# Fitting an antibody to a Nonomuraea DUF3558 protein

How does a binder cover a surface where acidic side chains lie among greasy ones? Burying a hydrophobic group sheds water favorably, but burying a charge is costly unless a partner meets it. The DUF3558 domain-containing protein from Nonomuraea poses this problem across a site of strands, loops and a helix.

The target sequence: MKGHIFSPIATITALLLLAACQEQTSPPVNTTPLPSVAAPPYICDYIPLGAVQLMTGIREPIVKGNFDLTVGKELDGKNYGTGGCWIYQPTGNKSKVLQISLSPAGSKQEVEWEISQGAKPLPEIIPGAIGHYSQDGSADNAQASAVLVHGLNEVIVDLIHGVKGRDNAADAAALMELIAPKLIPGATPTTEKTRD

The starting antibody Fv: VH: EVQLVESGGGLVQPGGSLRLSCAASGFDLDDDYIHWVRQAPGKGLEWVARIRPLSSSIRYADSVKGRFTISADTSKNTAYLQMNSLRAEDTAVYYCSRQPFFGGNFLEVWGQGTLVTVSS VL: DIQMTQSPSSLSASVGDRVTITCRASQDILIFLAWYQQKPGKAPKLLIYSAYILQSGVPSRFSGSRSGTDFTLTISSLQPEDFATYYCQQSDAGIWTFGQGTKVEIK

The two are predicted to dock like this:
């Protein structure tokens, strides 16, 4: 019998085996929202690792930097914090995926201008704070940012390489909500030595 | 090691166009802000434009709005200033400068400048 | 736009003199002011940012201060390398502006 033993059914069976091998591709994207409450463990002392893992898709990121919230200096009678946290892929080219900064660079006028240009306003995370967030570049780049200003303090969340299929703008805003109350000086730790 | 190098300056007639380049080395361009600042001969400094490549946030001085376009190519680690409809008052040395992501609102690193002359 | 009015436009001083340069903002800019030094044929160099903070590598004879919208750069004891033009620059608004400059000349 020619051809009928190697019928299209046998070819389809071989293709189904190839499709079964393709079932070993990555699982569906985890779209779980970031937690609403910060919880340990922390990276850079203030950034919830679990939130970073969700928004970047990286279980064990390379982390550099830290923050100084107890400088003891006053600029024009107000305390300020400084610092940053840089988060990298642990393998491959080890590219940077997320960075957070705290600096005495707050400009409410800049925030208002960015909102006038289409950035979304952040909720009032801290009384008197103003901020914005946005999806940056094309959606395929999974880029987003959030900026919050309170007094002299500016906190920036730059999500450089997020997870495609997640709401990356919401992730940036949610991370800001988790970290800004701790990064903006408002309470003195009772058990920690002041650094300055 | 952190360095900015401007290029593309030259002589151009009024109404003409030039494209300036600002090549960055020693840091990632998309991590920071890049500014253009100009200085007319014998005059002071005038801020022109800035870009934040990560967020595509762009600002211009009123004197150049609609005529100048700032852009960046992060794959080449280079920022650009496209200058159209040039006027004699655009004659200046053009500097690019880096505002770091970290540390606040100041121009930390400056290039050597490139001269643009707009003259008949 | 925020106007930055710098004074004096020029001054003459001797090595060892205390020099002050002032800059007034047309509106409140908090501490968002920087000072730059520029020598002829050279790019500007950052001296002070956030009104008060000395940039790394800048000599301690340079200092900055603020009273409301008035900002001051002080050189406590002028050195030969300090003869230059000095600019203030505000960074509180999204459009940054410079003062017109102060030329410090040898007497």
């Amino acid at each position: 019998m020619k051809g009928h033993i190697f019928s299209p059914i046998a070819t389809i069976t071989a293709l189904l085996l190839l499709a079964a091998c393709q079932e070993q591709t990555s699982p569906p994207v985890n779209t779980t929202p970031l937690p609403s409450v910060a919880a340990p463990p922390y990276i850079c002392d203030y950034i919830p690792l679990g939130a970073v893992q969700l928004m970047t898709g990286i279980r064990e990121p390379i982390v550099k930097g830290n923050f100084d919230l107890t400088v003891g200096k006053e600029l024009d009678g107000k305390n300020y914090g400084t610092g940053g946290c840089w988060i990298y892929q642990p393998t491959g080219n080890k590219s940077k995926v997320l960075q957070i900064s705290l600096s005495p660079a707050g400009s409410k006028q800049e925030v208002e201008w960015e909102i006038s240009q289409g950035a979304k306003p952040l909720p009032e995370i801290i009384p008197g704070a103003i901020g914005h967030y946005s999806q940056d570049g094309s959606a395929d780049n999974a880029q987003a940012s959030a900026v919050l200003v309170h007094g002299l303090n500016e906190v920036i969340v730059d999500l450089i390489h997020g997870v495609k299929g997640r709401d990356n703008a919401a992730d940036a805003a949610a991370l800001m909500e988790l970290i800004a109350p701790k990064l903006i000086p408002g309470a003195t730790p009772t058990t920690e030595k002041t650094r300055d | 090691e952190v360095q900015l190098v401007e290029s593309g300056g030259g002589l151009v007639q009024p109404g003409g166009s030039l494209r300036l380049s600002c090549a960055a080395s020693g840091f990632d361009l998309d991590d920071d802000y890049i500014h253009w600042v100009r200085q007319a001969p014998g005059k002071g400094l005038e801020w022109v434009a800035r870009i934040r490549p990560l967020s595509s946030s762009i600002r211009y001085a009123d004197s150049v709005k609609g005529r100048f376009t700032i852009s960046a190519d992060t794959s080449k680690n280079t920022a650009y200033l496209q200058m159209n409809s040039l006027r004699a008052e655009d004659t200046a040395v053009y500097y690019c400068s880096r505002q770091p992501f970290f540390g606040g609102n100041f121009l930390e690193v400056w290039g050597q400048g490139t001269l643009v002359t707009v003259s008949s | 736009d925020i106007q930055m009015t710098q004074s004096p436009s020029s001054l003459s001083a001797s090595v060892g003199d205390r020099v002050t340069i002032t800059c007034r903002a047309s509106q409140d800019i908090l501490i968002f002011l920087a000072w730059y030094q520029q020598k002829p044929g050279k790019a500007p160099k950052l001296l002070i940012y956030s009104a008060y903070i000395l940039q790394s590598g800048v000599p301690s004879r340079f200092s900055g201060s603020r009273s409301g919208t008035d900002f001051t750069l002080t050189i406590s004891s002028l050195q030969p390398e300090d003869f230059a033009t000095y600019y203030c620059q505000q960074s509180d608004a999204g459009i940054w502006t410079f003062g017109q400059g102060t030329k410090v000349e040898i007497k």

The structures are models, and every binding verdict is a prediction drawn from them, with nothing measured. Heavy and light chain residues carry H: and L:, numbered sequentially along each chain; target residues have no prefix. Each variant is built on and compared with the best design so far, called the reference.

## H:G104->N

Does H:G104->N disrupt association with the target? Yes, predicted association suffers badly. This CDR-H3 glycine only grazes S103 and A105, and with asparagine the model cannot place the binder reliably. Perhaps the loop needs glycine's backbone freedom, or has no room for a side chain. The starting design remains the reference.

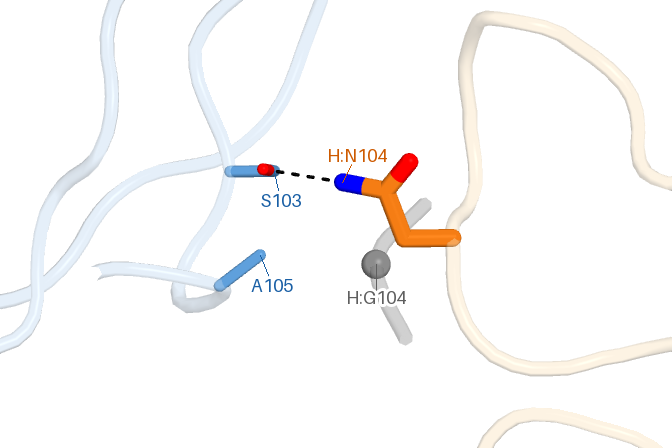
H:G104->N near S103 and A105, with the old side chain gray, the new one orange and target residues blue. The close-ups each come from a single predicted structure, whose polar contacts are dashed; the text counts only contacts that most of the models share.

## H:D31->T

Could H:D31->T give a tighter hold? Yes, the predicted hold is tighter. In CDR-H1, aspartate forms a salt bridge with K96, whereas threonine rests against Q99 and I160. A small neutral group apparently suits this spot well enough to outweigh losing both that bridge and a backbone hydrogen bond between L:D92 and S107. The substitution carries forward.

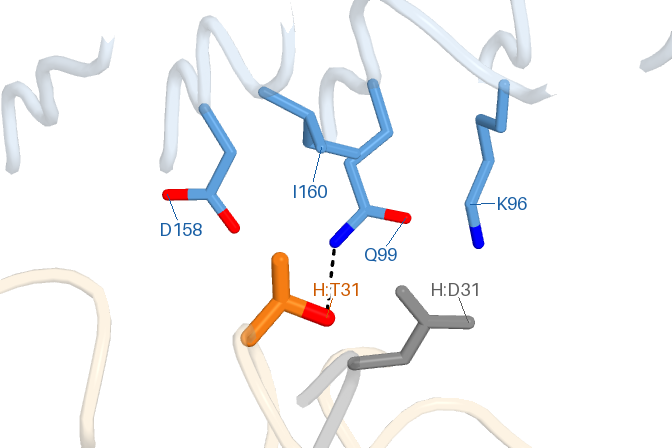
H:D31->T with K96, Q99, D158 and I160.

## H:F101->W

Consider H:F101->W. Does it raise, lower or preserve binding? It raises predicted binding. The CDR-H3 phenylalanine lies on Q99, I100, S101, I156 and D158; tryptophan trades D158 for W86 and keeps the rest. Its broader ring plausibly covers these strands better. Elsewhere, H:D30 gains a hydrogen bond to Q143 and H:R59 loses its salt bridge with E110. Tryptophan joins the reference.

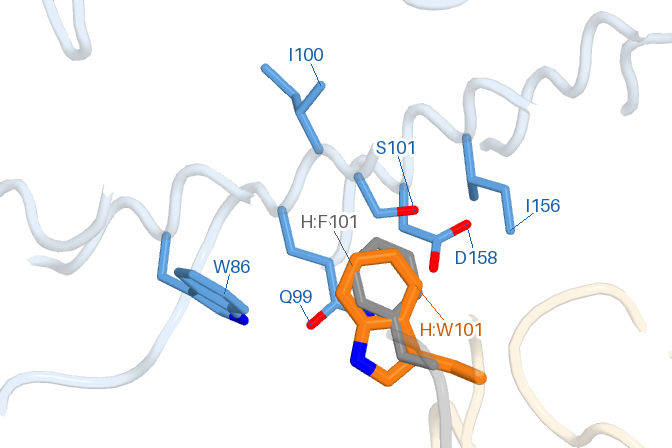
H:F101->W with W86, Q99, I100, S101, I156 and D158.

## H:L54->V and L:I53->N

Will H:L54->V with L:I53->N let the binder engage more strongly? No, predicted engagement is far weaker. The CDR-H2 leucine sits against Q143 and D158, while the shorter valine only brushes the surface. In CDR-L2, isoleucine touches L75, but asparagine finds no lasting partner. H:R52 also loses its hydrogen bond to S145. Both substitutions give up nonpolar contact, so either could be responsible, and neither is kept.

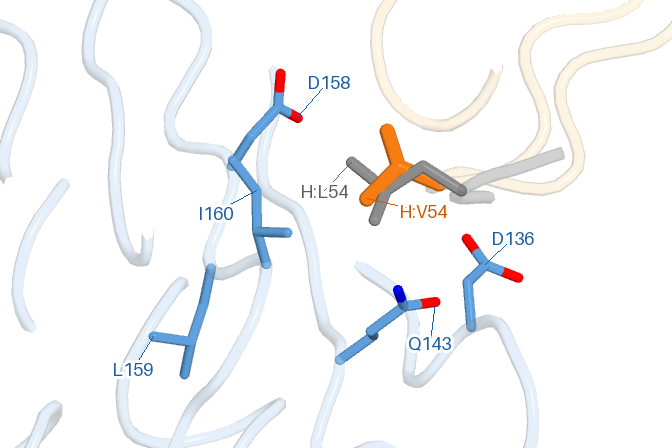
H:L54->V with D136, Q143, D158, L159 and I160.

## H:W101->V

Would you say H:W101->V pushes affinity up or down? Down, by prediction. Of the patch that tryptophan covers from W86 to I156, valine reaches only I156, and neighboring H:F102 loses S101. Hydrophobicity alone seems insufficient: both aromatic residues span a surface that valine cannot. Tryptophan stays.

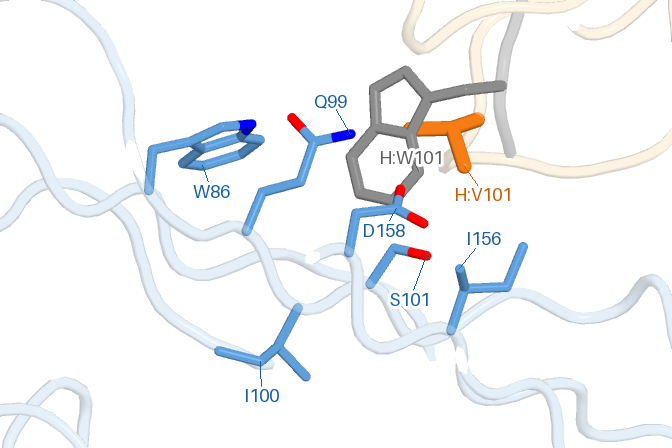
H:W101->V with W86, Q99, I100, S101, I156 and D158.

## L:I31->D and L:Y52->N

Would we regret ordering L:I31->D with L:Y52->N? Probably, since predicted binding falls sharply. The CDR-L1 isoleucine contacts L75, D76 and L152, while the CDR-L2 tyrosine lies against L75 and D76 and hydrogen-bonds to the latter. Neither replacement keeps a stable contact, the binder shifts, and framework residue L:R66 loses its salt bridge with D76. Lost packing and a new acid near D76 are both plausible causes. The reference stands.

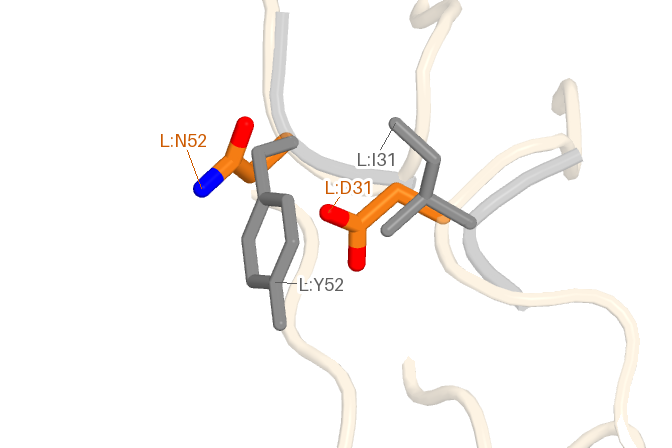
L:I31->D and L:Y52->N, with the old binder laid onto the new pose and no target residue near enough to draw.

## L:D92->L

Does L:D92->L disrupt association? Yes, modelled association weakens. The CDR-L3 aspartate hydrogen-bonds to S107; leucine bonds to it through the backbone and adds contact with Q109. Those contacts do not explain the decline. The reference keeps aspartate.

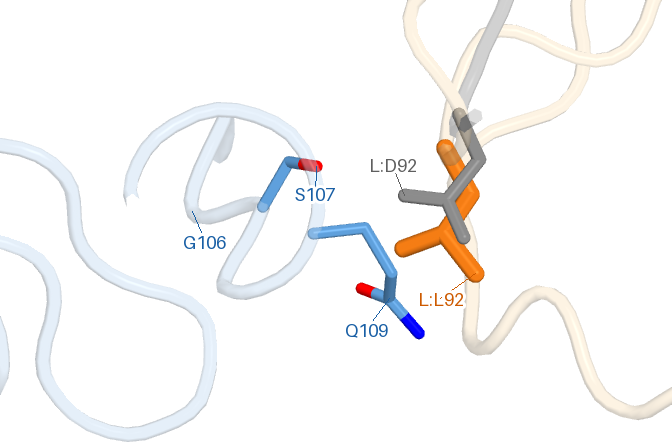
L:D92->L with G106, S107 and Q109.

## H:T31->S

Could H:T31->S tighten the hold? No, the predicted hold stays similar. Serine lacks threonine's methyl group and exchanges contact with I160 for a hydrogen bond to Q99, while H:D30 loses its bond to Q143. Since either small alcohol serves, the earlier gain may owe more to removing aspartate than to adding a methyl. Threonine is retained.

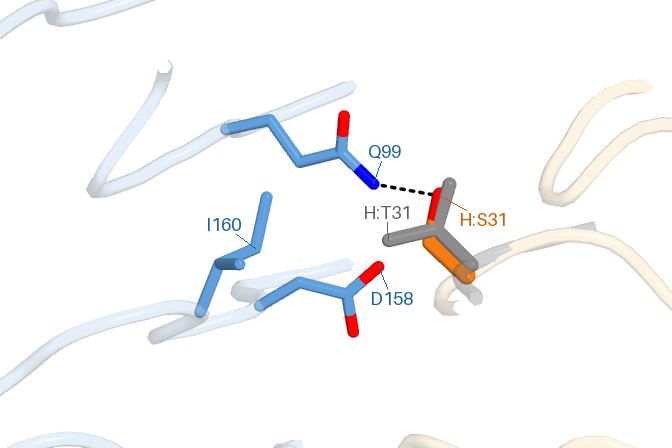
H:T31->S with Q99, D158 and I160.

## H:S57->V

Take H:S57->V. Does binding rise, fall or hold steady? Predicted binding falls steeply. This CDR-H2 serine hydrogen-bonds to E114 on the helix, which valine's hydrocarbon side chain cannot do. The binder shifts, losing the H:R50 salt bridge with E114 and the H:R52 bond to S145. The little hydroxyl appears to steady a wider polar network, and it stays.

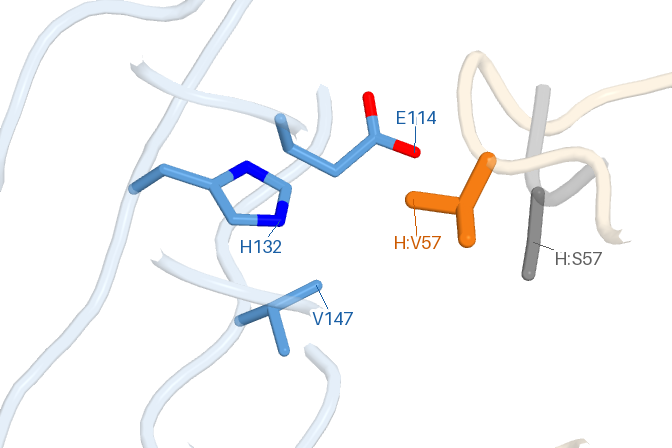
H:S57->V with E114, H132 and V147, the old binder laid onto the new pose.

## H:S56->T

Will H:S56->T make the binder engage more strongly? No, much less strongly in the model. Serine, also in CDR-H2, scarcely reaches D136, and threonine actually gains a hydrogen bond to it. Yet H:R52 loses S145, H:W101 loses I156 and L:F32 loses S107. The branched side chain may nudge the loop enough to unsettle other contacts. Serine remains.

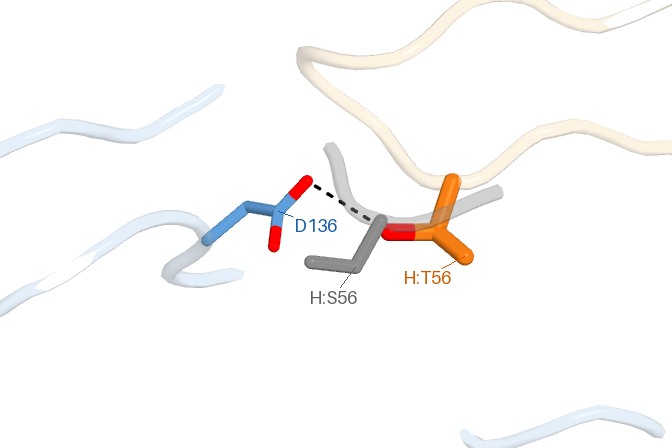
H:S56->T beside D136.

## L:I31->E and L:Y52->R

Which way do you think L:I31->E with L:Y52->R moves affinity? Far down, according to the prediction. Arginine replaces tyrosine's packing and hydrogen bond with a salt bridge to D76, but glutamate holds none of isoleucine's contacts. L:R66 also comes near the like charge of K78. As with the earlier pair here, uncovering L75 and L152 may be costly, although neither substitution is tested alone. Both are dropped.

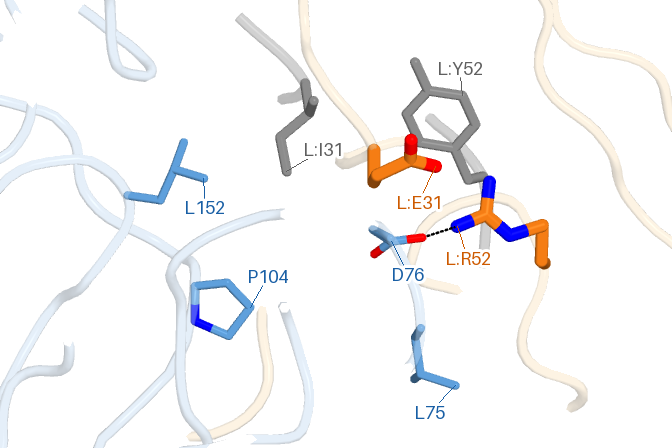
L:I31->E and L:Y52->R with L75, D76, P104 and L152.

## H:R59->S and L:D92->L

Is H:R59->S with L:D92->L an order we would regret? No, predicted binding improves. In CDR-H2, serine keeps arginine's contact with W113. Leucine again replaces aspartate's bond to S107 with a backbone bond and touches Q109, and L:A93 now meets E110.

Because leucine alone does worse on this same reference, serine is what turns the result around, though we cannot say whether it helps without leucine. The arginine has no salt bridge in that reference, so removing a long, unpaired charge may let the binder settle against the helix. Both substitutions carry forward.

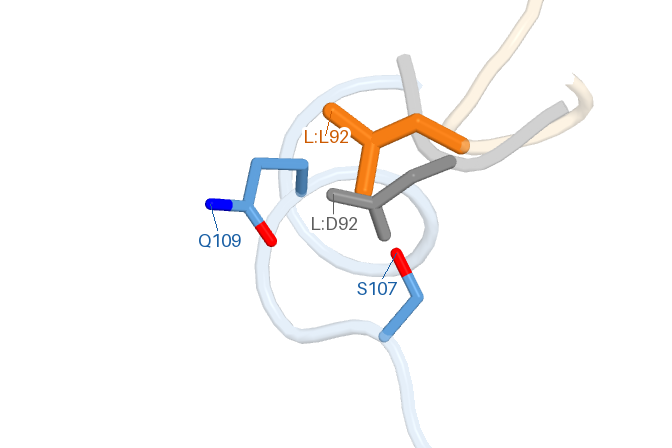
L:D92->L with S107 and Q109.

## H:L54->W and L:S50->G

Does H:L54->W with L:S50->G disrupt association? Yes, severely in the prediction. Leucine fits against Q143, D158 and I160; tryptophan keeps only I160 and reaches toward K96. In CDR-L2, glycine gives up serine's faint contact with L75. The H:R50 bridge to E114 and the H:R52 bond to S145 also disappear. The large ring may displace CDR-H2, but glycine could share the blame. The reference is unchanged.

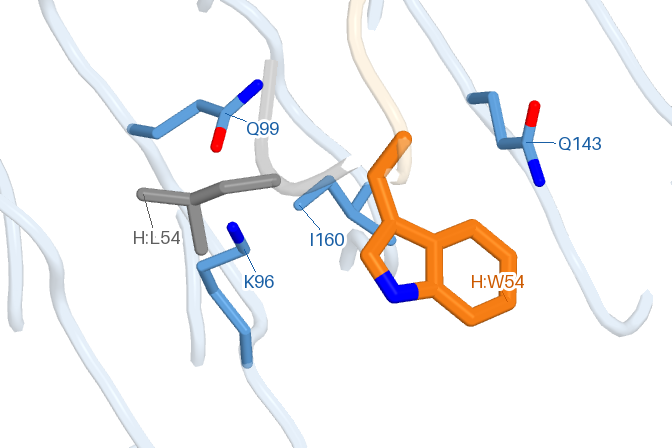
H:L54->W with K96, Q99, Q143 and I160, the old binder laid onto the new pose.

## L:L92->Y

Could L:L92->Y give a tighter hold? No, a far looser one is predicted. Tyrosine preserves leucine's contacts with S107 and Q109 and even adds a hydrogen bond to Q109. However, L:I31 loses L75 and D76, and L:Y52 loses its bond to D76. Accommodating the ring may pull the light chain off that loop. Leucine stays.

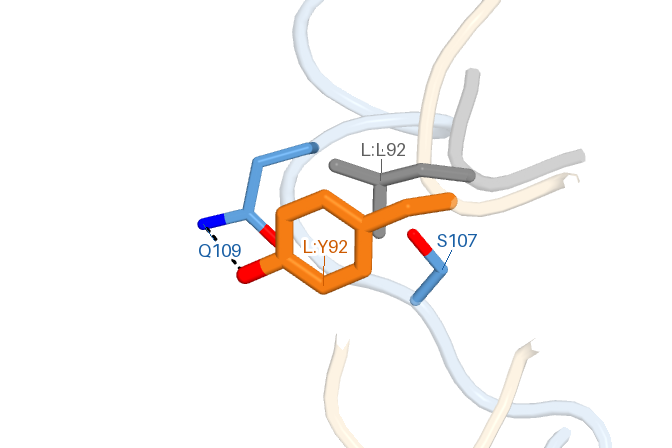
L:L92->Y with S107 and Q109.

## H:W101->F and H:G104->L

Consider H:W101->F with H:G104->L. Is binding raised, lowered or preserved? Predicted binding is greatly lowered. Phenylalanine covers much the same strands as tryptophan, and leucine reaches T82 where glycine skims A105. But the binder shifts, separating H:R50 and H:S57 from E114 and H:S59 from W113. Earlier variants disfavor both phenylalanine at H:101 and a side chain at H:104, so both may contribute. Neither is adopted.

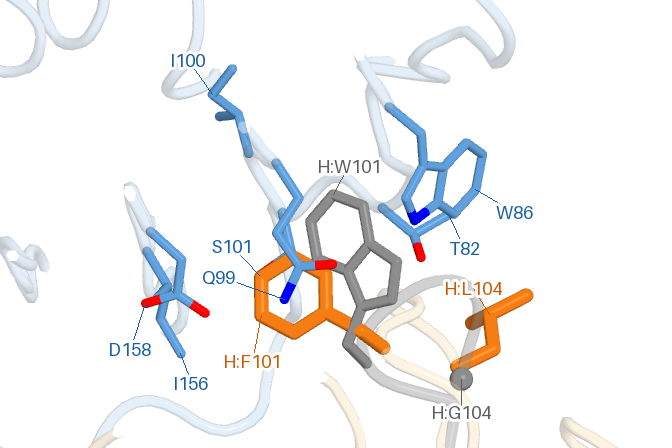
H:W101->F and H:G104->L with T82, W86, Q99, I100, S101, I156 and D158, the old binder laid onto the new pose.

## What this target wants

The best design combines H:D31->T, H:F101->W, H:R59->S and L:D92->L. Its modelled interface is confident, and its predicted binding is far better than at the start.

Its sequence: VH: EVQLVESGGGLVQPGGSLRLSCAASGFDLDTDYIHWVRQAPGKGLEWVARIRPLSSSISYADSVKGRFTISADTSKNTAYLQMNSLRAEDTAVYYCSRQPWFGGNFLEVWGQGTLVTVSS VL: DIQMTQSPSSLSASVGDRVTITCRASQDILIFLAWYQQKPGKAPKLLIYSAYILQSGVPSRFSGSRSGTDFTLTISSLQPEDFATYYCQQSLAGIWTFGQGTKVEIK

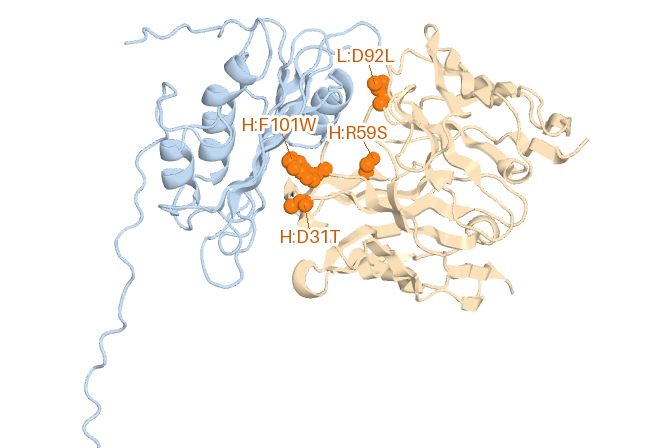
The final complex, target pale blue and binder pale orange, with side chains that differ from the start as orange spheres.

On the strands, the predictions favor broad aromatic cover, with tryptophan at H:101 and H:F102 beside it. They prefer a small neutral alcohol at H:31 and glycine at H:104.

In CDR-H2, they favor keeping the polar network: H:R50 with E110 and E114, H:R52 with S145 and D158, and H:S57 with E114. Serine suits H:56, and leucine appears to be the safer size at H:54. Near the helix, serine at H:59 and leucine at L:92 are favored as a pair.

Around L75, D76 and L152, the models favor the packing of L:I31, L:Y52 and L:I53, with L:R66 supplying the countercharge. They argue against replacing that packing with polar or charged groups, and against adding bulk at H:56, H:57, H:104 or beyond leucine at L:92. Even a new hydrogen bond is a poor bargain in these predictions when established contacts elsewhere are lost.